# Editing a minibinder against a BrnT family toxin

An exposed β-strand poses two chemical problems for a binder. Its backbone needs hydrogen-bond partners at the proper spacing, while the side chains around it need a surface of complementary shape and polarity. On this bacterial BrnT family toxin, a leucine-rich strand lies beside a helix bearing both oily and polar groups, and an 82-residue minibinder has to accommodate the two together.

Target sequence: MIDLSAIIGFDWDEGNSRKNSKHGVSTAESEQVFFNAPLLLLADVKHSQQEPRFHALGRTHQDRLLHITFTLRQQNTHIRVISARDMHKKERSIYEQAS

Starting binder sequence: MRSVSEIIDALRRIGEVTREVTEDSDEITVRADGKSASLKERGGRVRLVIIIGPDEDEDSDEEIKEFVRETKELLEEWRRRR

Co-folded model of the target and the binder:
Amino acid sequence: MIDLSAIIGFDWDEGNSRKNSKHGVSTAESEQVFFNAPLLLLADVKHSQQEPRFHALGRTHQDRLLHITFTLRQQNTHIRVISARDMHKKERSIYEQAS
Amino acid sequence: MRSVSEIIDALRRIGEVTREVTEDSDEITVRADGKSASLKERGGRVRLVIIIGPDEDEDSDEEIKEFVRETKELLEEWRRRR
């Protein structure tokens, strides 16, 4: 189970920063999702023996609703965002039950 | 309006309830069948985190929505009443 209390930072480099900007989502917006309530976390149904992936549904400070795909790095202390985008209709429907 | 005891009993009908209190935080979690919901308050800030695990039992969208709605309501009520 993911432990958000162990998170102390984010793992950004040029690669994932550029990838996120392609959907019009800034690094700041992606990070905000993890600090705003509510936050829904979904485990990736596909198993990977090398690196698990997780999905987050959350909101930015301006109430933009985002879906974030991420993994954990540095002994599970850093969030590495793999992609960030606006929520799809099904995801919004689930997320709004917590709003 | 429910008492704190009644809110905890309602959460226990959903799943296993744990509470962790530290000097600067108070967190309650309910866990049921691959899902969990947690509310943690630290210094007046509130975090509500809901985790949906792999859908090995193929929970329907409606079952997921009900879990999210019900736990959010009970956890927010707990926060107001404790």

All structures and binding effects here are a model's predictions, presumably reasonable but not measured.

At the start, the binder's fourth strand pairs with the target's strand: binder Leu48, Ile50 and Ile52 make backbone hydrogen bonds with target Leu39, Leu41 and Ala43. The binder's second helix lies against the target helix, from target Lys90 to Ala98. Each mutant is made from, and compared with, the best design so far, called the baseline. Edits always refer to the binder.

## K72Q

Predicted affinity for the target decreases following K72Q. Binder Lys72, on the second helix, rests against target Ala98, and with glutamine there the binder can no longer be placed reliably. Lysine's long hydrocarbon stem or its charge may matter, though an uncertain structure cannot distinguish the two.

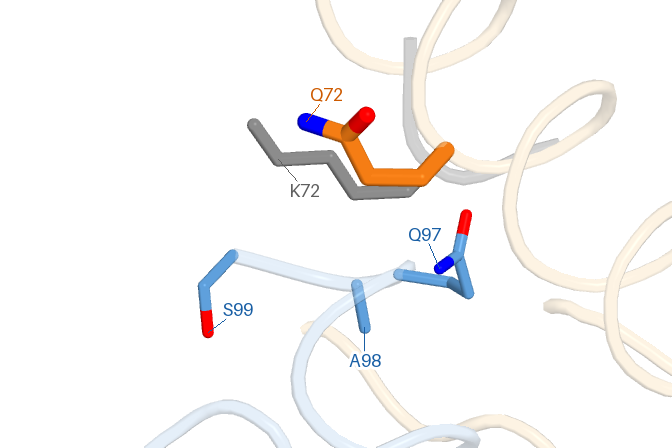
K72Q beside target Gln97, Ala98 and Ser99, with the old side chain in gray, the new one in orange and target residues in blue. Here and below, any dashes link polar atoms that lie close in one sampled model; the text counts only contacts that most of the models share.

## K65N

The K65N mutant shows much poorer predicted binding. Binder Lys65, also on the second helix, hydrogen-bonds to target Ser93 and lies across target Ser93, Ile94 and Gln97. The mutant yields no dependable binding geometry. Asparagine can form hydrogen bonds too, but is probably too short to cover the same stretch of helix.

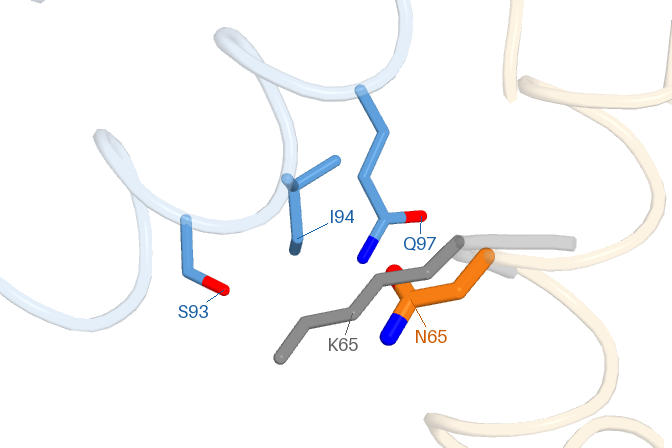
K65N with target Ser93, Ile94 and Gln97.

## L48F+I50L

In the L48F+I50L mutant, the binder's modelled hold on the target is far weaker. Besides pairing through their backbones, binder Leu48 and Ile50 fit against target Pro38 and Leu40, respectively. After the edits, the binder's position is uncertain. A bulky ring could crowd the pairing, and leucine favors strands less than β-branched isoleucine does, but neither edit is tested alone.

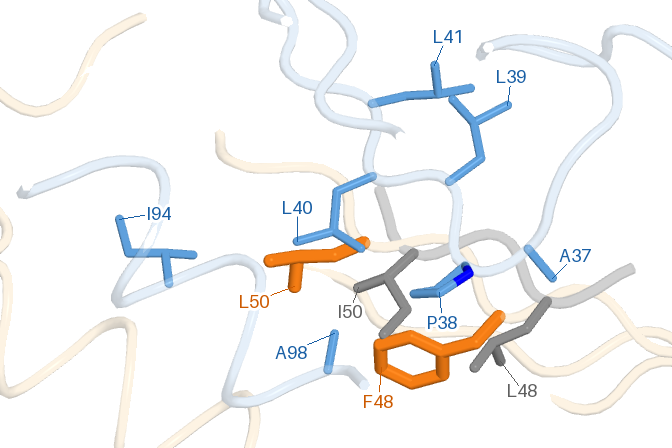
L48F+I50L with target Ala37 through Leu41, Ile94 and Ala98.

## V68F

V68F probably makes a much worse binder, according to the prediction. Binder Val68 points from the second helix toward target Gln97 and Ala98, and no trustworthy arrangement emerges with phenylalanine in its place. The space between the helices may be too tight for a large, rigid ring.

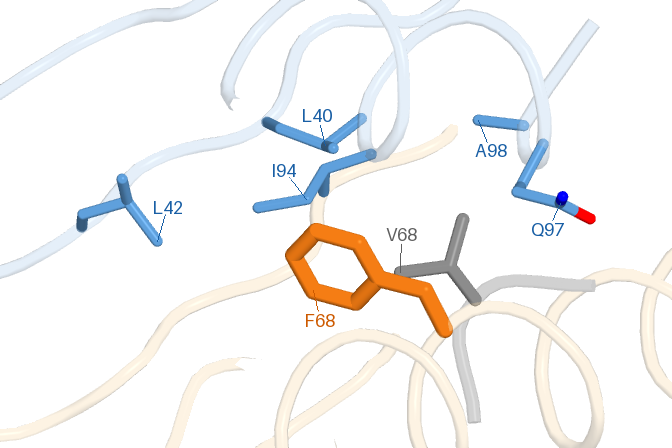
V68F among target Leu40, Leu42, Ile94, Gln97 and Ala98.

## S3T+V30I

Consider S3T+V30I: predicted affinity is neither clearly raised nor lowered. Binder position 3 is in a loop and position 30 is on the second strand, and neither keeps contact with the target before or after. That fits a neutral result for two conservative edits. The starting design remains the baseline.

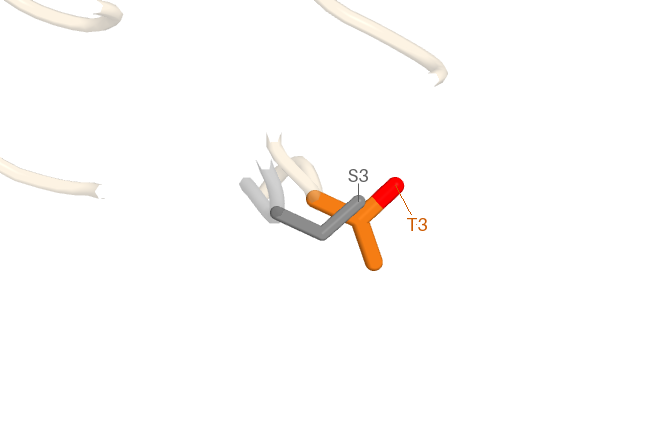
S3T, with no target residue close enough to draw.

## E56R

Computed affinity increases greatly following E56R. Binder position 56 lies in the loop between the fourth strand and second helix, where neither glutamate nor arginine makes a consistent target contact in this comparison. The contacts therefore leave the gain unexplained, although reversing a charge in this very acidic loop could alter its shape or its electrostatics. This mutant becomes the baseline.

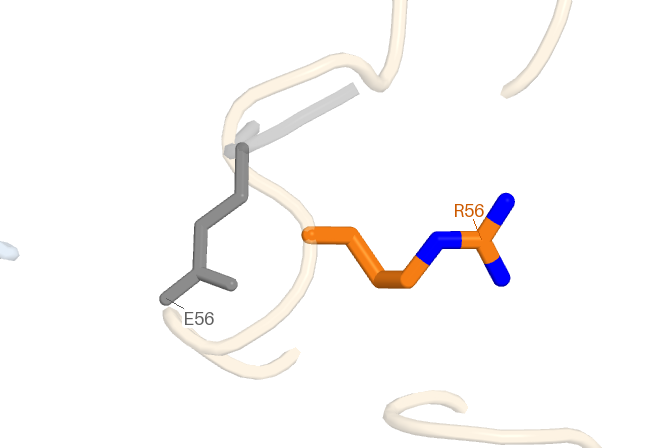
E56R, with no target residue near enough to show.

## G53L+D61E

The G53L+D61E mutant shows much poorer binding in the model. Binder Gly53, in the loop, only grazes target Ala43, and leucine adds just a brush with target Met1. On the second helix, binder Asp61 has a salt bridge with target Lys90; the longer Glu61 touches target Lys90 and Ile94 without that bridge. Binder Arg47 also loses its hydrogen bond to the backbone of target Phe34. These lost polar contacts, or the loss of glycine's flexibility, could be responsible.

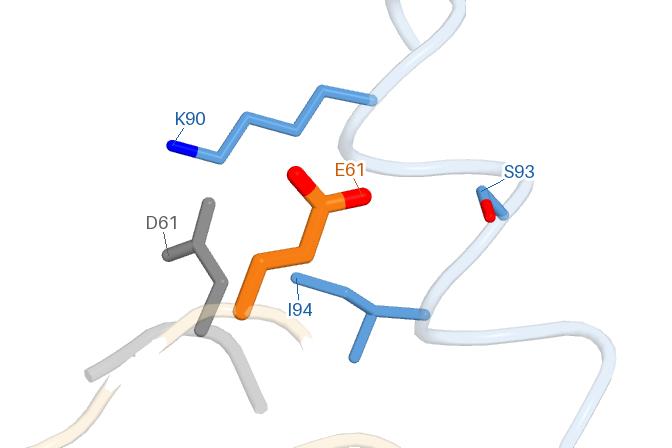
D61E with target Lys90, Ser93 and Ile94.

## R47P+R69K

With R47P+R69K, the binder's predicted hold is far weaker. On the fourth strand, binder Pro47 rests against target Ala37 but lacks arginine's hydrogen bond to the backbone of target Phe34. Binder position 69, on the second helix, skims target Gln97 either way, and a new hydrogen bond from binder Lys72 to the backbone of target Ser99 does not compensate. Proline is the likelier cause, since it lacks a backbone NH and tends to distort strands, but its effect is not isolated.

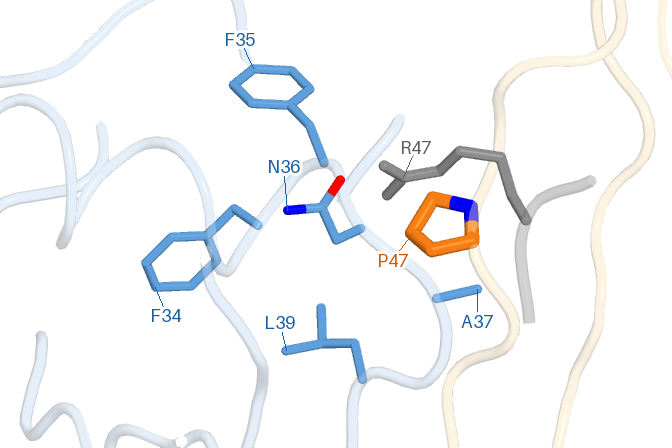
R47P with target Phe34, Phe35, Asn36, Ala37 and Leu39.

## I51V+L74R

The model suggests that I51V+L74R is probably a neutral change. Binder Ile51, on the fourth strand, touches target Met1, Ile2 and Leu41. The smaller valine gives up only target Ile2, suggesting that this contact is dispensable. Binder position 74, on the second helix, has no lasting target contact with either side chain. Neither edit is kept.

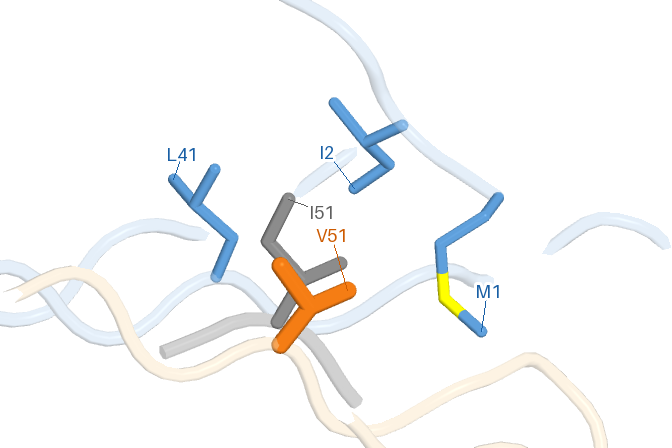
I51V with target Met1, Ile2 and Leu41.

## V46S+I51M

Consider V46S+I51M: relative to the baseline, predicted affinity is raised. Both edits lie on the fourth strand. Binder Met51 keeps target Met1 and Leu41 and trades target Ile2 for Leu4, as a flexible, oily side chain plausibly can. Binder position 46 just brushes target Ala37 as either valine or serine. The visible change is at position 51, but that does not establish which edit helps. Both enter the baseline.

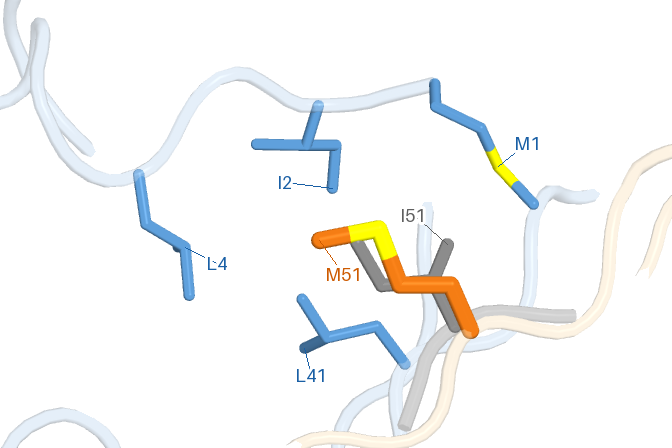
I51M with target Met1, Ile2, Leu4 and Leu41.

## M51V+R56L

Predicted affinity decreases sharply following M51V+R56L. Binder Val51 retains target Leu41 but loses Met1 and Leu4. In the current baseline, binder Arg56 lies against target Leu42 and hydrogen-bonds to the backbone of target Ala43. Its leucine replacement touches target Leu42 and Ile94, with a backbone hydrogen bond to target Lys90 instead.

Binder Val49 and Ile64 also gain contacts, with target Leu41 and Ile94 respectively. The interface appears to rearrange, and the new hydrophobic packing seems not to repay what is lost.

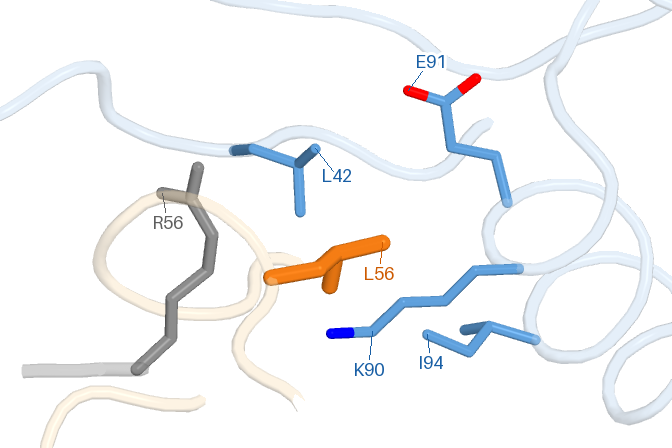
R56L with target Leu42, Lys90, Glu91 and Ile94, the old binder superimposed on the new pose.

## M51I+V68I

The M51I+V68I mutant shows essentially unchanged predicted binding. Binder Ile51 touches only target Leu41, while binder Ile68 keeps target Gln97 and Ala98 and also reaches target Leu40. Binder Arg56 loses its hydrogen bond to target Ala43. Gains and losses may cancel, and position 68 seems to have room for one extra carbon. The baseline stays as it is.

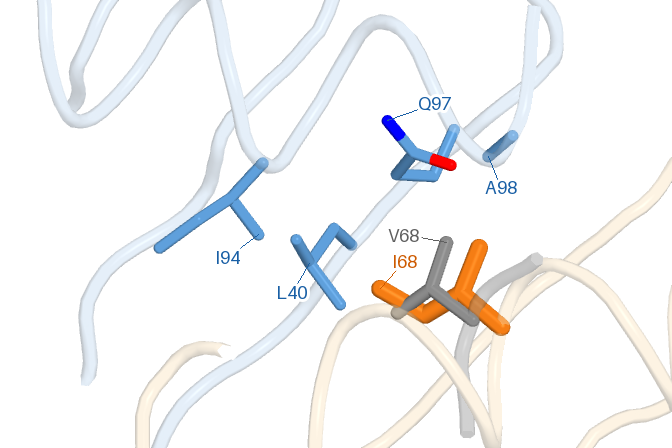
V68I with target Leu40, Ile94, Gln97 and Ala98.

## A32V+R56P

In the A32V+R56P mutant, the computed hold on the target is weaker. Binder Pro56 keeps neither arginine's packing against target Leu42 nor its hydrogen bond to target Ala43. Binder position 32, on the second strand, has no regular target contact in either form. The loop edit offers the more direct explanation, though valine could also disturb the binder's own fold.

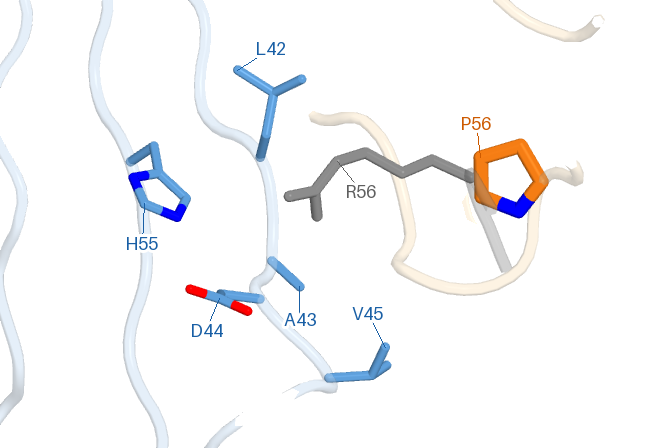
R56P with target Leu42 through Val45 and His55.

## I52L+R69Y

I52L+R69Y is expected to make a worse binder. On the fourth strand, binder Leu52 still touches target Leu42 and pairs with target Leu41, but the backbone hydrogen bond with target Ala43 is gone. Binder Tyr69 only skims target Gln97, which arginine rests against in this baseline. Elsewhere, binder Met51 loses target Leu4, while binder Ile64 gains target Ile94. Fraying at the end of the paired strands is one plausible cause.

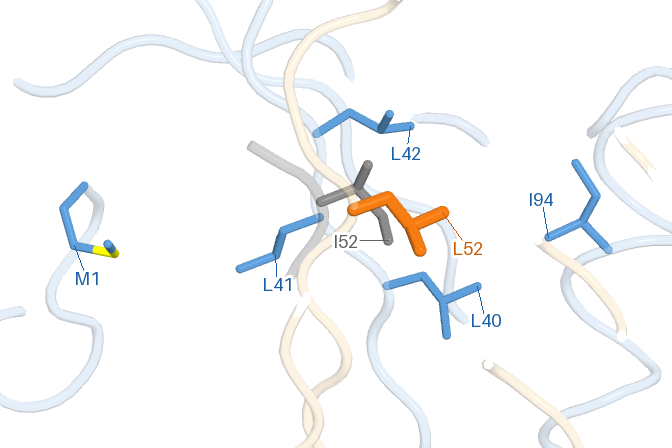
I52L with target Met1, Leu40, Leu41, Leu42 and Ile94.

## E20R

Consider E20R: modelled affinity stays about level, and the edit is not kept. Binder position 20, on the first strand, makes no persistent target contact with either charge. This is the same substitution as E56R, so the earlier gain probably depends on location more than on the binder's net charge.

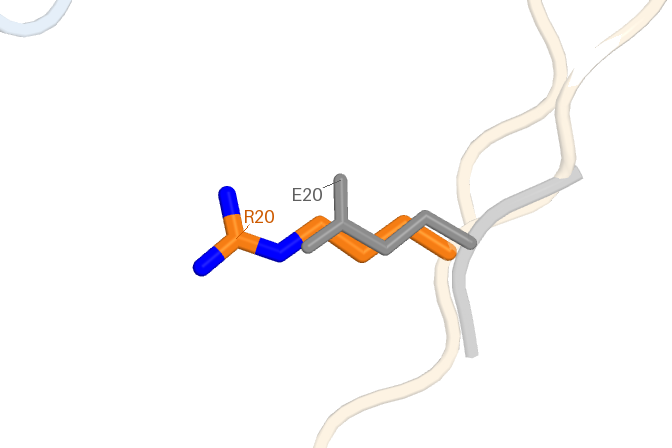
E20R, with no target residue within drawing range.

## K65G

Predicted affinity decreases following K65G. Binder Gly65 retains only a faint contact with target Gln97, giving up lysine's hydrogen bond to target Ser93 and its packing along the target helix. Glycine also tends to destabilize helices. Together with K65N, this suggests that the position needs a long side chain.

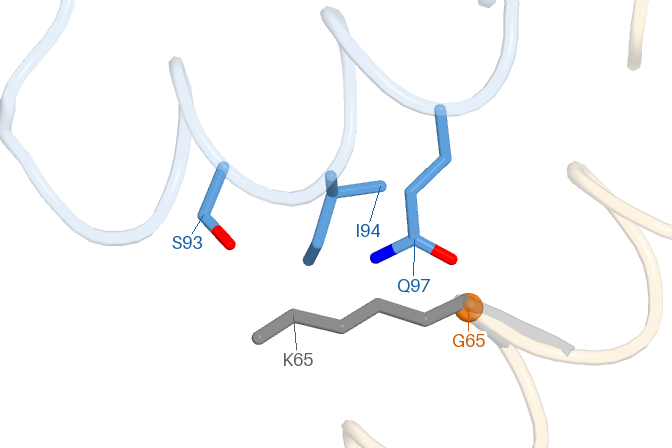
K65G with target Ser93, Ile94 and Gln97.

## M51I+D59Y

The M51I+D59Y mutant shows better predicted binding and becomes the baseline. Binder Ile51 keeps target Met1 and Leu41 but loses Leu4, and binder loop position 59 has no stable target contact as aspartate or tyrosine.

The surrounding loop does change. Binder Arg56 now bonds to the backbone of target Ala43 through its own backbone, replacing its earlier hydrogen bond, and binder Asp57 forms a salt bridge with target Lys46. Less favorably, binder Pro54 leaves target Ala43, and binder Asp55 approaches the like-charged target Asp44. Tyrosine may act indirectly by reshaping the loop, but D59Y is not tested alone.

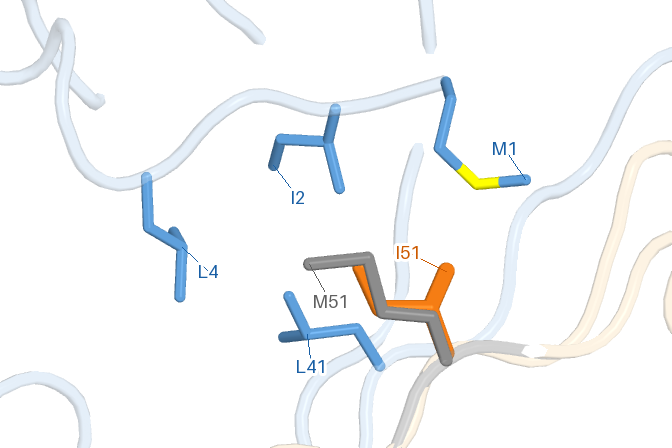
M51I with target Met1, Ile2, Leu4 and Leu41.

## P54A+R69M

With P54A+R69M, the binder's predicted hold is weaker. In the baseline loop, binder Pro54 makes a backbone hydrogen bond with target Val45, whereas alanine merely grazes target Ala43. The salt bridge from binder Asp57 to target Lys46 disappears, as does the close approach of binder Asp55 to target Asp44. Binder position 69 hardly meets target Gln97 before or after. Proline's rigidity may hold the loop in place, although the methionine could also contribute to the loss.

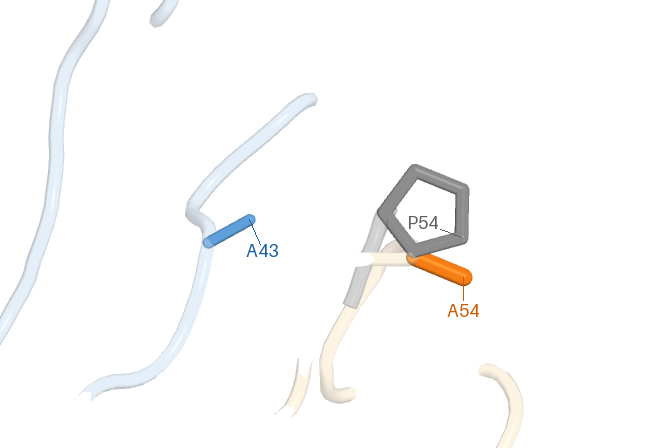
P54A with target Ala43.

## What this target wants from a binder

The best design overall is the M51I+D59Y mutant, with a confidently modelled interface and much better predicted binding than the start. Because position 51 returns to isoleucine, its net edits are V46S+E56R+D59Y.

Final binder sequence: MRSVSEIIDALRRIGEVTREVTEDSDEITVRADGKSASLKERGGRSRLVIIIGPDRDEYSDEEIKEFVRETKELLEEWRRRR

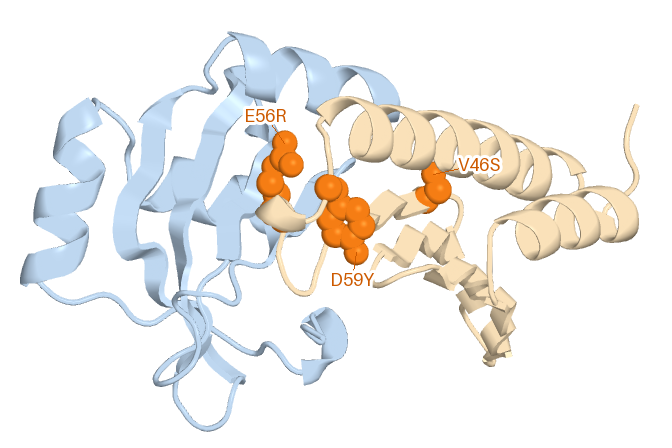
The whole final complex, with the target in pale blue, the binder in pale orange and side chains that differ from the start as orange spheres.

The predictions favor an aliphatic strand paired with target Leu39 through Ala43, using binder Leu48, Ile50 and Ile52. Beside them, binder Arg47 supplies a hydrogen bond to the backbone of target Phe34. Binder position 51 appears more tolerant, accepting several hydrophobic side chains against target Leu41, depending on the accompanying edits.

Against the target helix, they favor long lysines at binder positions 65 and 72, a compact valine or isoleucine at 68, and retaining Asp61 near target Lys90. In the binder's loop, they favor Arg56, the one edit shown to help by itself, along with Pro54 beside target Val45 and an acidic Asp57 facing target Lys46.

The predictions argue against an aromatic ring at binder position 68 and shorter side chains at 65 or 72. Less certainly, because the edits come in pairs, they also disfavor proline in the pairing strand, phenylalanine at 48, leucine at 50, 52 or 53, and leucine or proline in place of Arg56.